The target is an SCP-2 sterol transfer family protein from Collinsella.

Target sequence: MRELFDARAVLFQSEDEGESLCIECAATREGGLAVLQESDGPLTLWCFEESPHRIETEVAPEDMGALLVHFRADNAGMLPAMLRMRFTGHESGQRIRRMLRGLQVPYRVYENAPVR

Starting nanobody binder, numbered sequentially along its chain: QVQLVESGGGLVQPRGSLRLSCAASGFTFSLSSMSWYRQAPGKEREMVSTISKGDGSTNYSDSVKGRFTISRDNAKNTVYLHMNSLKPEDTAVYYCNAEYGWLSPWGQGTQVTVSS

Predicted structure:
Amino acid sequence: MRELFDARAVLFQSEDEGESLCIECAATREGGLAVLQESDGPLTLWCFEESPHRIETEVAPEDMGALLVHFRADNAGMLPAMLRMRFTGHESGQRIRRMLRGLQVPYRVYENAPVR
Amino acid sequence: QVQLVESGGGLVQPRGSLRLSCAASGFTFSLSSMSWYRQAPGKEREMVSTISKGDGSTNYSDSVKGRFTISRDNAKNTVYLHMNSLKPEDTAVYYCNAEYGWLSPWGQGTQVTVSS
Repeated sequence: MRELFDARAVLFQSEDEGESLCIECAATREGGLAVLQESDGPLTLWCFEESPHRIETEVAPEDMGALLVHFRADNAGMLPAMLRMRFTGHESGQRIRRMLRGLQVPYRVYENAPVR
Repeated sequence: QVQLVESGGGLVQPRGSLRLSCAASGFTFSLSSMSWYRQAPGKEREMVSTISKGDGSTNYSDSVKGRFTISRDNAKNTVYLHMNSLKPEDTAVYYCNAEYGWLSPWGQGTQVTVSS
């Protein structure tokens, strides 16, 4: 599913000393927002007690209103590119969650653990 | 090793109070933002409250505003959630979460049960 309004943006990607980290965001098919962090390596194992490890932050379509207003976006599909312009670096997931809290936008966090 | 250990959960009557604690170790606590999340059976883990590193600014979900208070003690590496006016809807496992760069460890949770 790679339609125009399912647009994705990589906010941060690195591979350094056996640690990989990728943070990306995408509009969901239903008109919400997802921010995915995936990492693999010794820091991941040290912190999460598993590696690789996935964390997904989601804003449901019904909760997107204030976020769309804030960015002056017509729909969720415009957001990934706009977020990439403001939120880069290894803290981008945290910074997006902080923005959501400041805008009083509810979000949910899913911890997508791989096989143990 | 990073460690977050929640305590203070239990069974409480409606309109009762509880104080949750989360003791942290293995990272520089004062440089982390600390959060409480909760997950009821069959539901997604949702943000309850956050206290920022630095100025200690706080944020609350609409469902707990006015009833819950988050605080931190950097000298004891501990974050607290004071829960007042508890309702059956507050029944959940409460999780402590730190945001320390892209590293966002979770505690194992403490059960809060509000029964009529």

The structures and binding changes here all come from computer predictions of each variant's interface, not from measurements.

## Variant 1: E99Y

Problem: What does E99Y do in the binder's CDR3 loop?

Solution: The variant is predicted to bind far more weakly than its parent, the starting design. Glu99 rests against target Gln94 and forms salt bridges with Arg97 and Arg101 on the same helix. Tyrosine is bulkier and uncharged, which may explain why no reliable complex emerges.

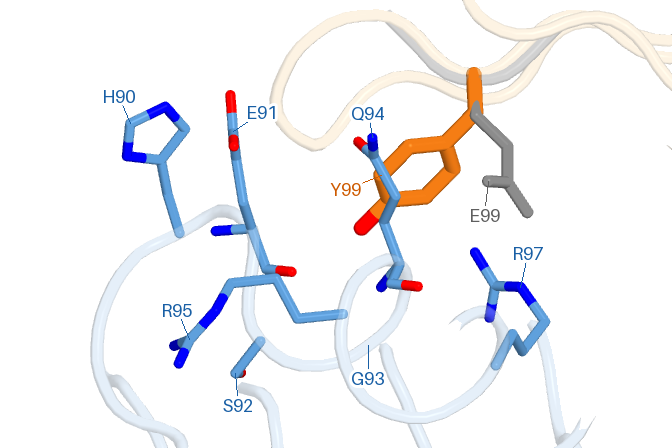
E99Y overlaid on the parent's pose near target Gln94 and Arg97, with the old side chain gray, the new one orange and target residues blue. Dashes in these pictures mark polar contacts in a single prediction; the discussion ignores those that don't recur across predictions.

## Variant 2: W102S

Problem: How does W102S, further along CDR3, affect binding?

Solution: Predicted binding is sharply reduced. Binder Trp102 nestles among target Glu19, Leu21, Gln37, Ser39, Leu43 and His90, and its backbone hydrogen-bonds to Gln37. Serine is probably too small to fill that space, and the binder's placement becomes uncertain.

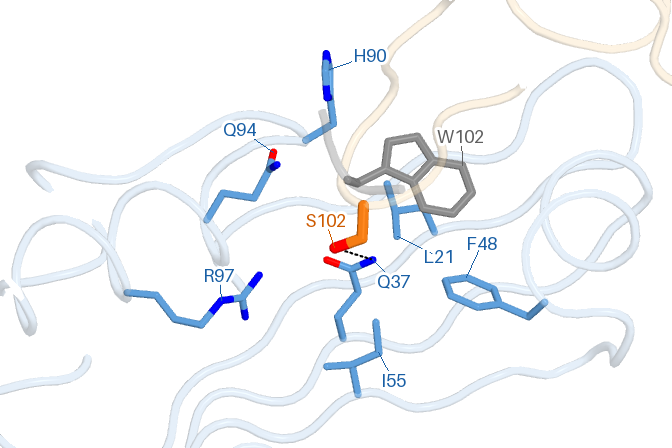
W102S with target Leu21, Gln37 and His90.

## Variant 3: G101L

Problem: What happens when G101L adds a side chain to CDR3?

Solution: This is expected to be a much weaker binder. Its Gly101 only grazes target His90, Glu91 and Gln94 in the parent, yet leucine leaves no convincing bound arrangement. The loop may need glycine's small size or backbone freedom.

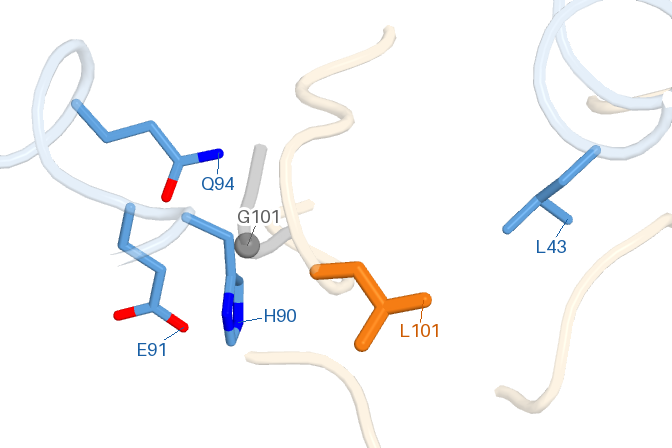
G101L beside target His90, Glu91 and Gln94.

## Variant 4: G26R

Problem: What happens when G26R adds a side chain to CDR1?

Solution: The variant is predicted to bind more tightly and becomes the parent. Arginine, like glycine, only brushes target Trp46, so local contacts do not explain the gain. Elsewhere, binder Gly101 gains a backbone hydrogen bond to target Gln94, while binder Arg45 loses its salt bridge to target Glu111 and binder Trp106 leaves target Val109.

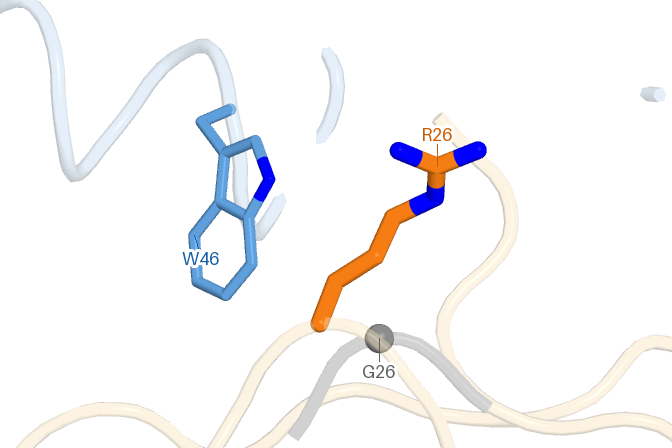
G26R near target Trp46.

## Variant 5: S57E, E99L, W102D

Problem: How does the binder respond to S57E in CDR2 with E99L and W102D in CDR3?

Solution: Predicted binding is greatly reduced, and the binder docks differently. Its position 57 makes no lasting contact either way. Leu99 still touches target Gln94 but loses the salt bridge to Arg97. Binder Asp102 pairs with that arginine and hydrogen-bonds to Gln94, yet gives up most of tryptophan's packing. The edits' separate effects are unknown.

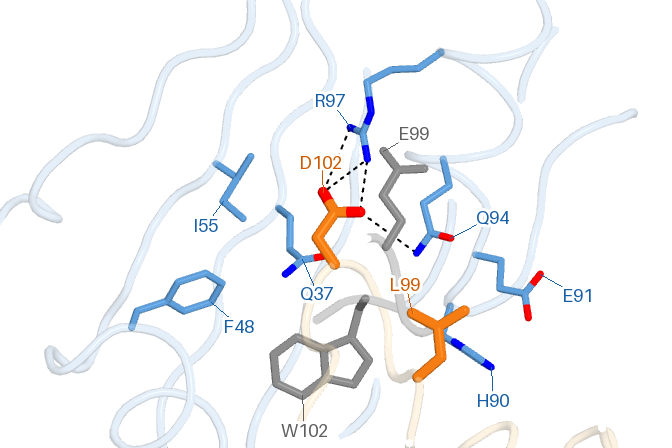
W102D and E99L among target Gln37, Ile55, Gln94 and Arg97.

## Variant 6: T50K

Problem: What does T50K do in CDR2?

Solution: A far weaker binder is expected, with no dependable docking geometry. Binder Thr50 lightly touches target Arg101 in the parent. Lysine would put a longer, positive side chain beside that arginine, so repulsion or crowding is plausible.

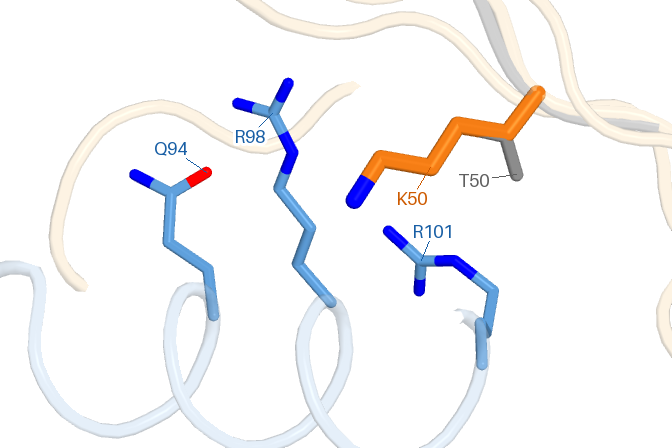
T50K overlaid on the parent's pose near target Arg98 and Arg101.

## Variant 7: S33G

Problem: How does S33G in CDR1 compare with the parent?

Solution: It is predicted to bind more weakly. Neither serine nor glycine holds a consistent target contact, so the interface offers no direct explanation. Glycine might make the loop more flexible.

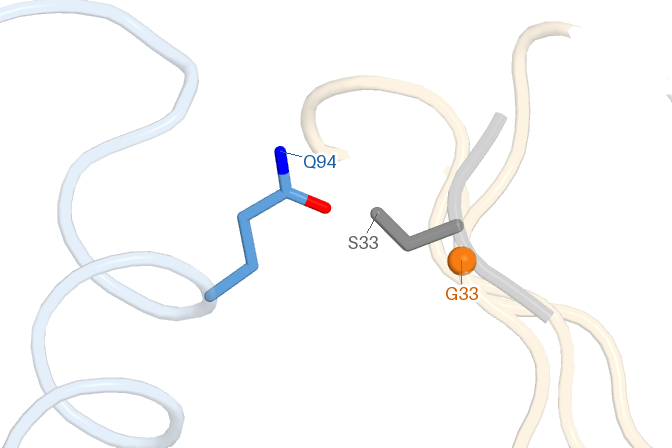
S33G near target Gln94.

## Variant 8: G101R, W102Q, L103V

Problem: What follows from three adjacent CDR3 edits, G101R, W102Q and L103V?

Solution: Predicted binding falls steeply, and the complex is poorly defined. In the parent, these positions supply the backbone hydrogen bond to target Gln94, the broad tryptophan packing and a contact with target Cys47. Earlier single edits make the loss of binder Gly101 and Trp102 the likely causes, though this variant isolates neither.

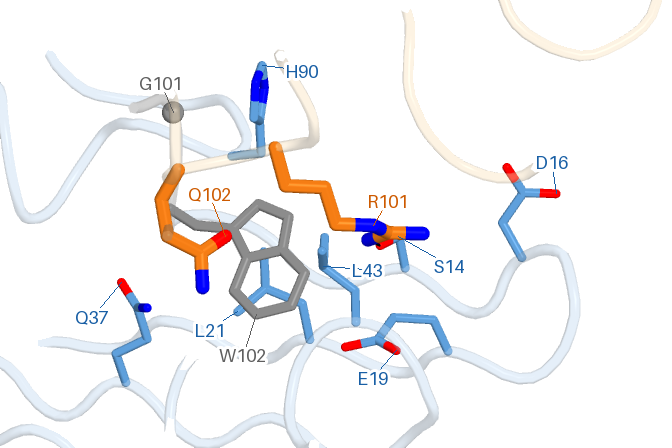
W102Q and G101R with target Glu19, Leu21, Gln37 and His90.

## Variant 9: L103A

Problem: What is the effect of shortening a CDR3 side chain with L103A?

Solution: The variant is predicted to bind much more weakly. Binder Leu103 sits against Cys47 in a target helix, whereas the alanine version cannot be placed with confidence. A lone methyl group probably falls short of this nonpolar patch.

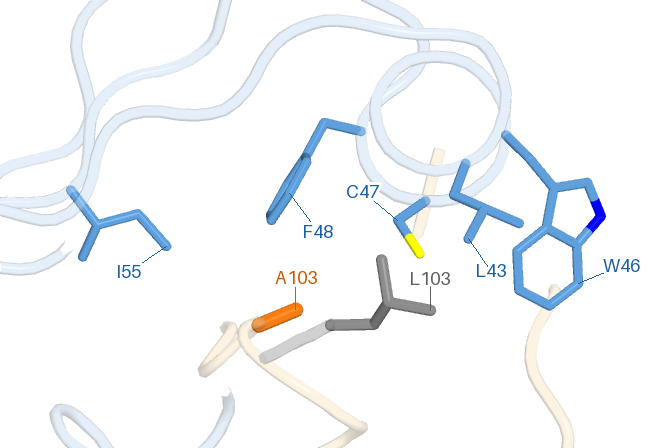
L103A near target Leu43, Trp46 and Cys47.

## Variant 10: S52I

Problem: What does S52I change in CDR2?

Solution: Predicted binding is reduced. Isoleucine presses against target Arg98, which serine only skimmed, and binder Leu103 picks up target Trp46. However, binder Gly101 loses its hydrogen bond to target Gln94. The added packing may not compensate, and a nonpolar group may poorly suit this charged surface.

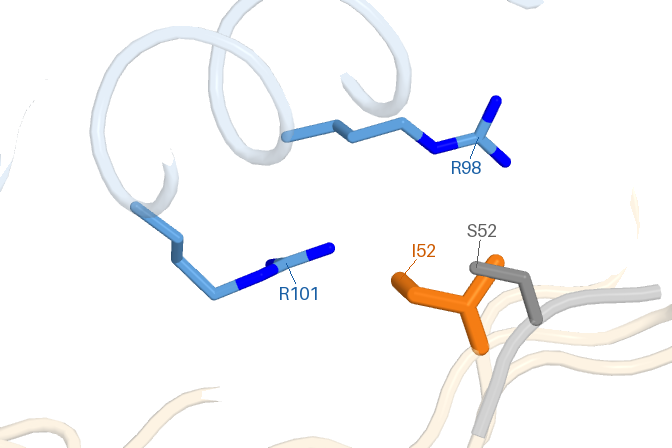
S52I beside target Arg98 and Arg101.

## Variant 11: G101V

Problem: How does G101V fare in CDR3?

Solution: It is expected to be a far weaker binder. The parent's Gly101 backbone hydrogen-bonds to target Gln94, while the valine variant finds no clear binding mode. Leucine behaved similarly, suggesting that this position has little tolerance for bulk.

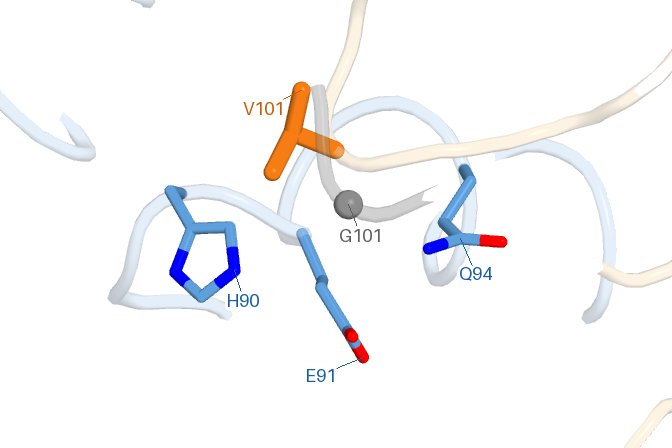
G101V overlaid on the parent's pose near target His90, Glu91 and Gln94.

## Variant 12: S104W

Problem: What happens when S104W puts another tryptophan in CDR3?

Solution: This variant is predicted to bind far more tightly and becomes the parent, retaining G26R. Serine scarcely reached target Cys47, Phe48 and Ile55. Tryptophan lies against target Phe48, Ile55, Arg97 and Val109, apparently filling a largely hydrophobic space between helices and strands.

Elsewhere, binder Val2 gains a backbone hydrogen bond with target Trp46, and binder Arg45 regains its salt bridge to target Glu111. Binder Trp106 trades a hydrogen bond to that glutamate for contact with target Ile55.

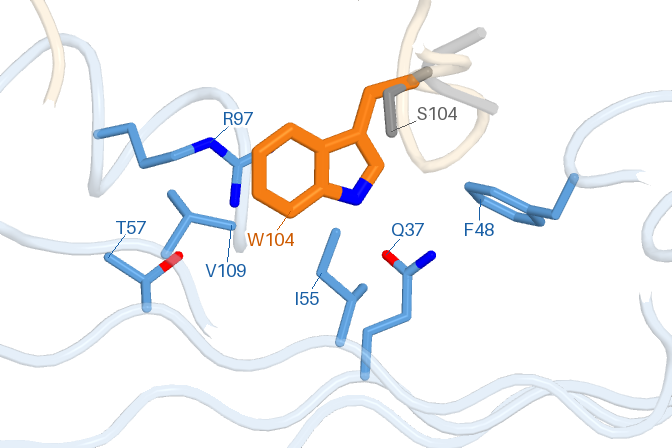
S104W among target Phe48, Ile55, Arg97 and Val109.

## Variant 13: S33G, Y100Q, L103F

Problem: What do S33G in CDR1 and Y100Q and L103F in CDR3 do together?

Solution: Predicted binding is much reduced, leaving the binder's position unresolved. The parent's Ser33 and Tyr100 only graze target Gln94, while its Leu103 meets target Cys47. S33G was already unfavorable alone and phenylalanine may crowd the interface, but the loss cannot be assigned to one edit.

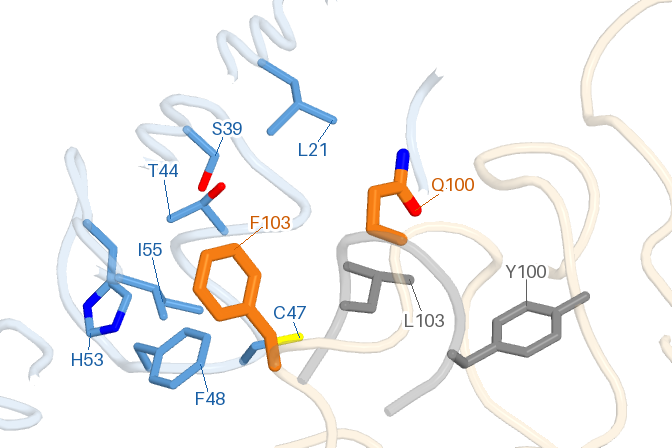
L103F and Y100Q with target Thr44, Cys47 and Phe48.

## Variant 14: W104E

Problem: How does W104E, placing a negative charge near target Arg97, affect the binder?

Solution: It is predicted to bind far more weakly. Glutamate forms a salt bridge with target Arg97, hydrogen-bonds to Gln94 and still touches Ile55, but loses Phe48 and Val109. Binder Trp102 also loses contact with target Phe48 and a backbone hydrogen bond with His90. Filling this space seems to matter more than pairing charges, perhaps because burying a carboxylate is costly.

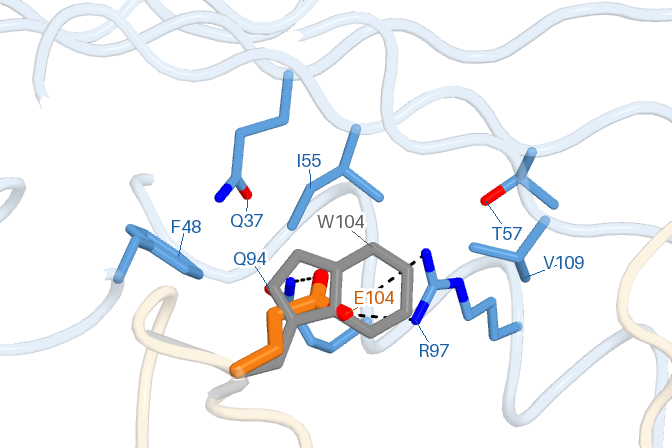
W104E among target Phe48, Ile55, Gln94 and Arg97.

## Variant 15: P105A

Problem: What does P105A do at the end of CDR3?

Solution: A much weaker binder is expected. Binder Pro105 leans on target Cys47, and alanine yields no trustworthy complex. Proline's ring may both supply packing and hold the loop in shape.

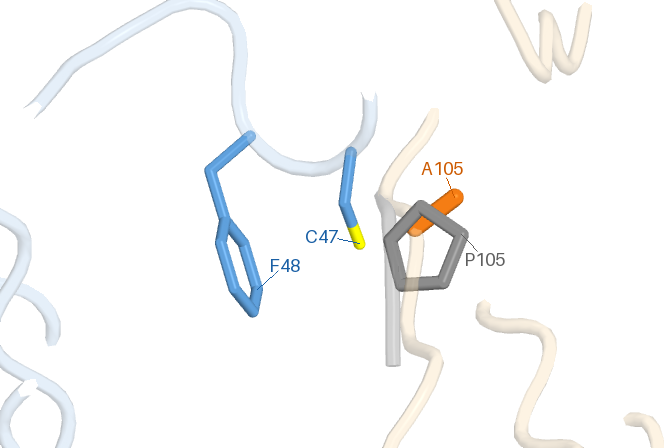
P105A overlaid on the parent's pose beside target Cys47 and Phe48.

## Variant 16: R26K, E99R, Y100A

Problem: How does R26K in CDR1 combine with E99R and Y100A in CDR3?

Solution: Predicted binding drops sharply, with no settled orientation on the target. The parent's Arg26 and Tyr100 make only glancing contacts, but its Glu99 pairs with target Arg97 and Arg101. Reversing that charge is the likeliest cause, although it is not tested alone.

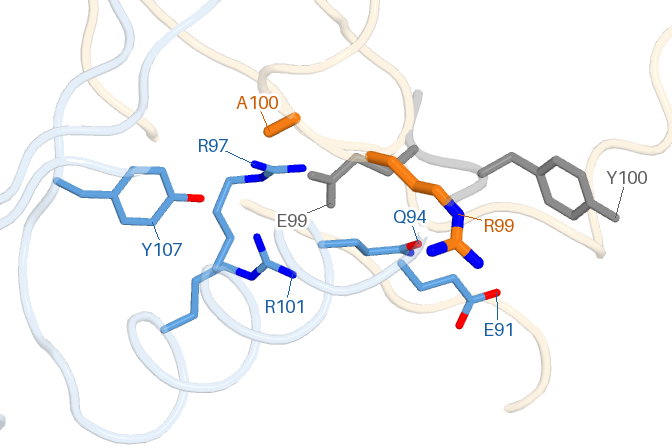
E99R and Y100A overlaid on the parent's pose near target Gln94, Arg97 and Arg101.

## Variant 17: L103V

Problem: What does the CDR3 edit L103V do by itself?

Solution: Predicted binding is essentially unchanged, and the parent stays. Valine keeps leucine's contact with target Cys47, though binder Lys65 loses a hydrogen bond to target Gln104. Unlike alanine, valine appears large enough for this patch.

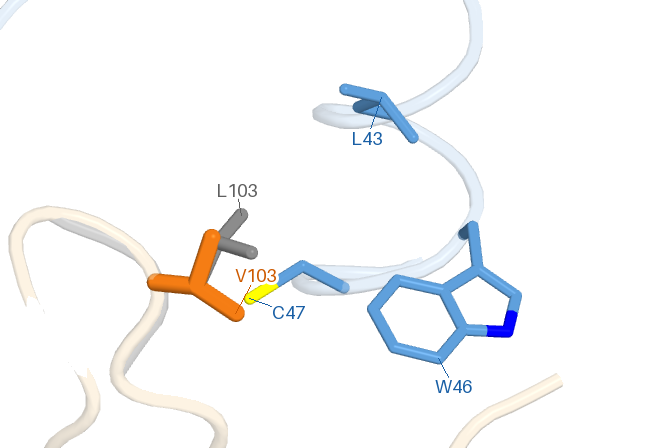
L103V near target Leu43, Trp46 and Cys47.

## Variant 18: S33D, S52N, L103V

Problem: What comes of S33D, S52N and L103V, one edit in each CDR?

Solution: Predicted binding is improved, and all three edits are kept. Where serine only brushed target Gln94, binder Asp33 hydrogen-bonds to it and forms salt bridges with target Arg98 and Arg101. Binder Asn52 just reaches that Arg101, where serine had no lasting contact, and binder Val103 touches target Leu43 as well as Cys47. Binder Glu99 adds a backbone hydrogen bond to target Gln94, although binder Lys53 now sits near the like-charged target Arg98.

Since L103V alone was neutral, aspartate's charge pairing is an appealing explanation, but no variant isolates it.

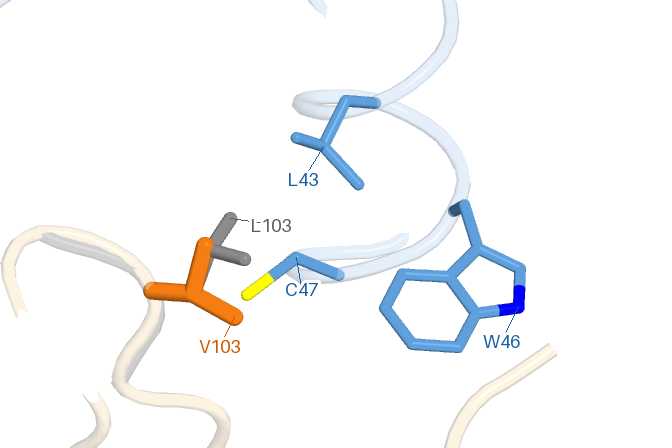
L103V within the combined variant, beside target Leu43, Trp46 and Cys47.

## What this target wants

The best design overall carries G26R, S33D, S52N, L103V and S104W, and is predicted to bind far more tightly than the starting nanobody.

Final sequence: QVQLVESGGGLVQPRGSLRLSCAASRFTFSLSDMSWYRQAPGKEREMVSTINKGDGSTNYSDSVKGRFTISRDNAKNTVYLHMNSLKPEDTAVYYCNAEYGWVWPWGQGTQVTVSS

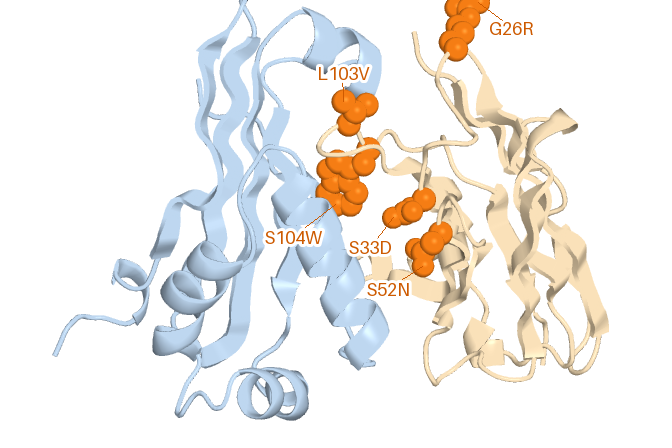
The final complex, with the target pale blue, the binder pale orange and side chains that differ from the start as orange spheres.

The predictions favor a hydrophobic CDR3 built around two tryptophans. Binder Trp102 covers the site around target Leu21, Gln37, Leu43 and His90, while binder Trp104 spans target Phe48, Ile55, Arg97 and Val109. Around them, the loop does best with glycine at 101, leucine or valine at 103 and proline at 105, the last two facing target Cys47.

Opposite the target helix bearing Arg97, Arg98 and Arg101, the predictions favor acidic binder residues: Glu99 and probably Asp33. Arginine at binder position 26 is also favored, for unclear reasons. The framework contributes through Val2, Tyr37, Glu44, Arg45, Met47 and Trp106, mostly along the target strand from Tyr107 to Glu111, though these positions were never varied.

The edits to avoid, by these predictions, are small or polar replacements for either CDR3 tryptophan, bulk at binder position 101, alanine at 103 or 105, loss of the acid at 99 and lysine at 50. Glycine at 33 and isoleucine at 52 carry smaller penalties.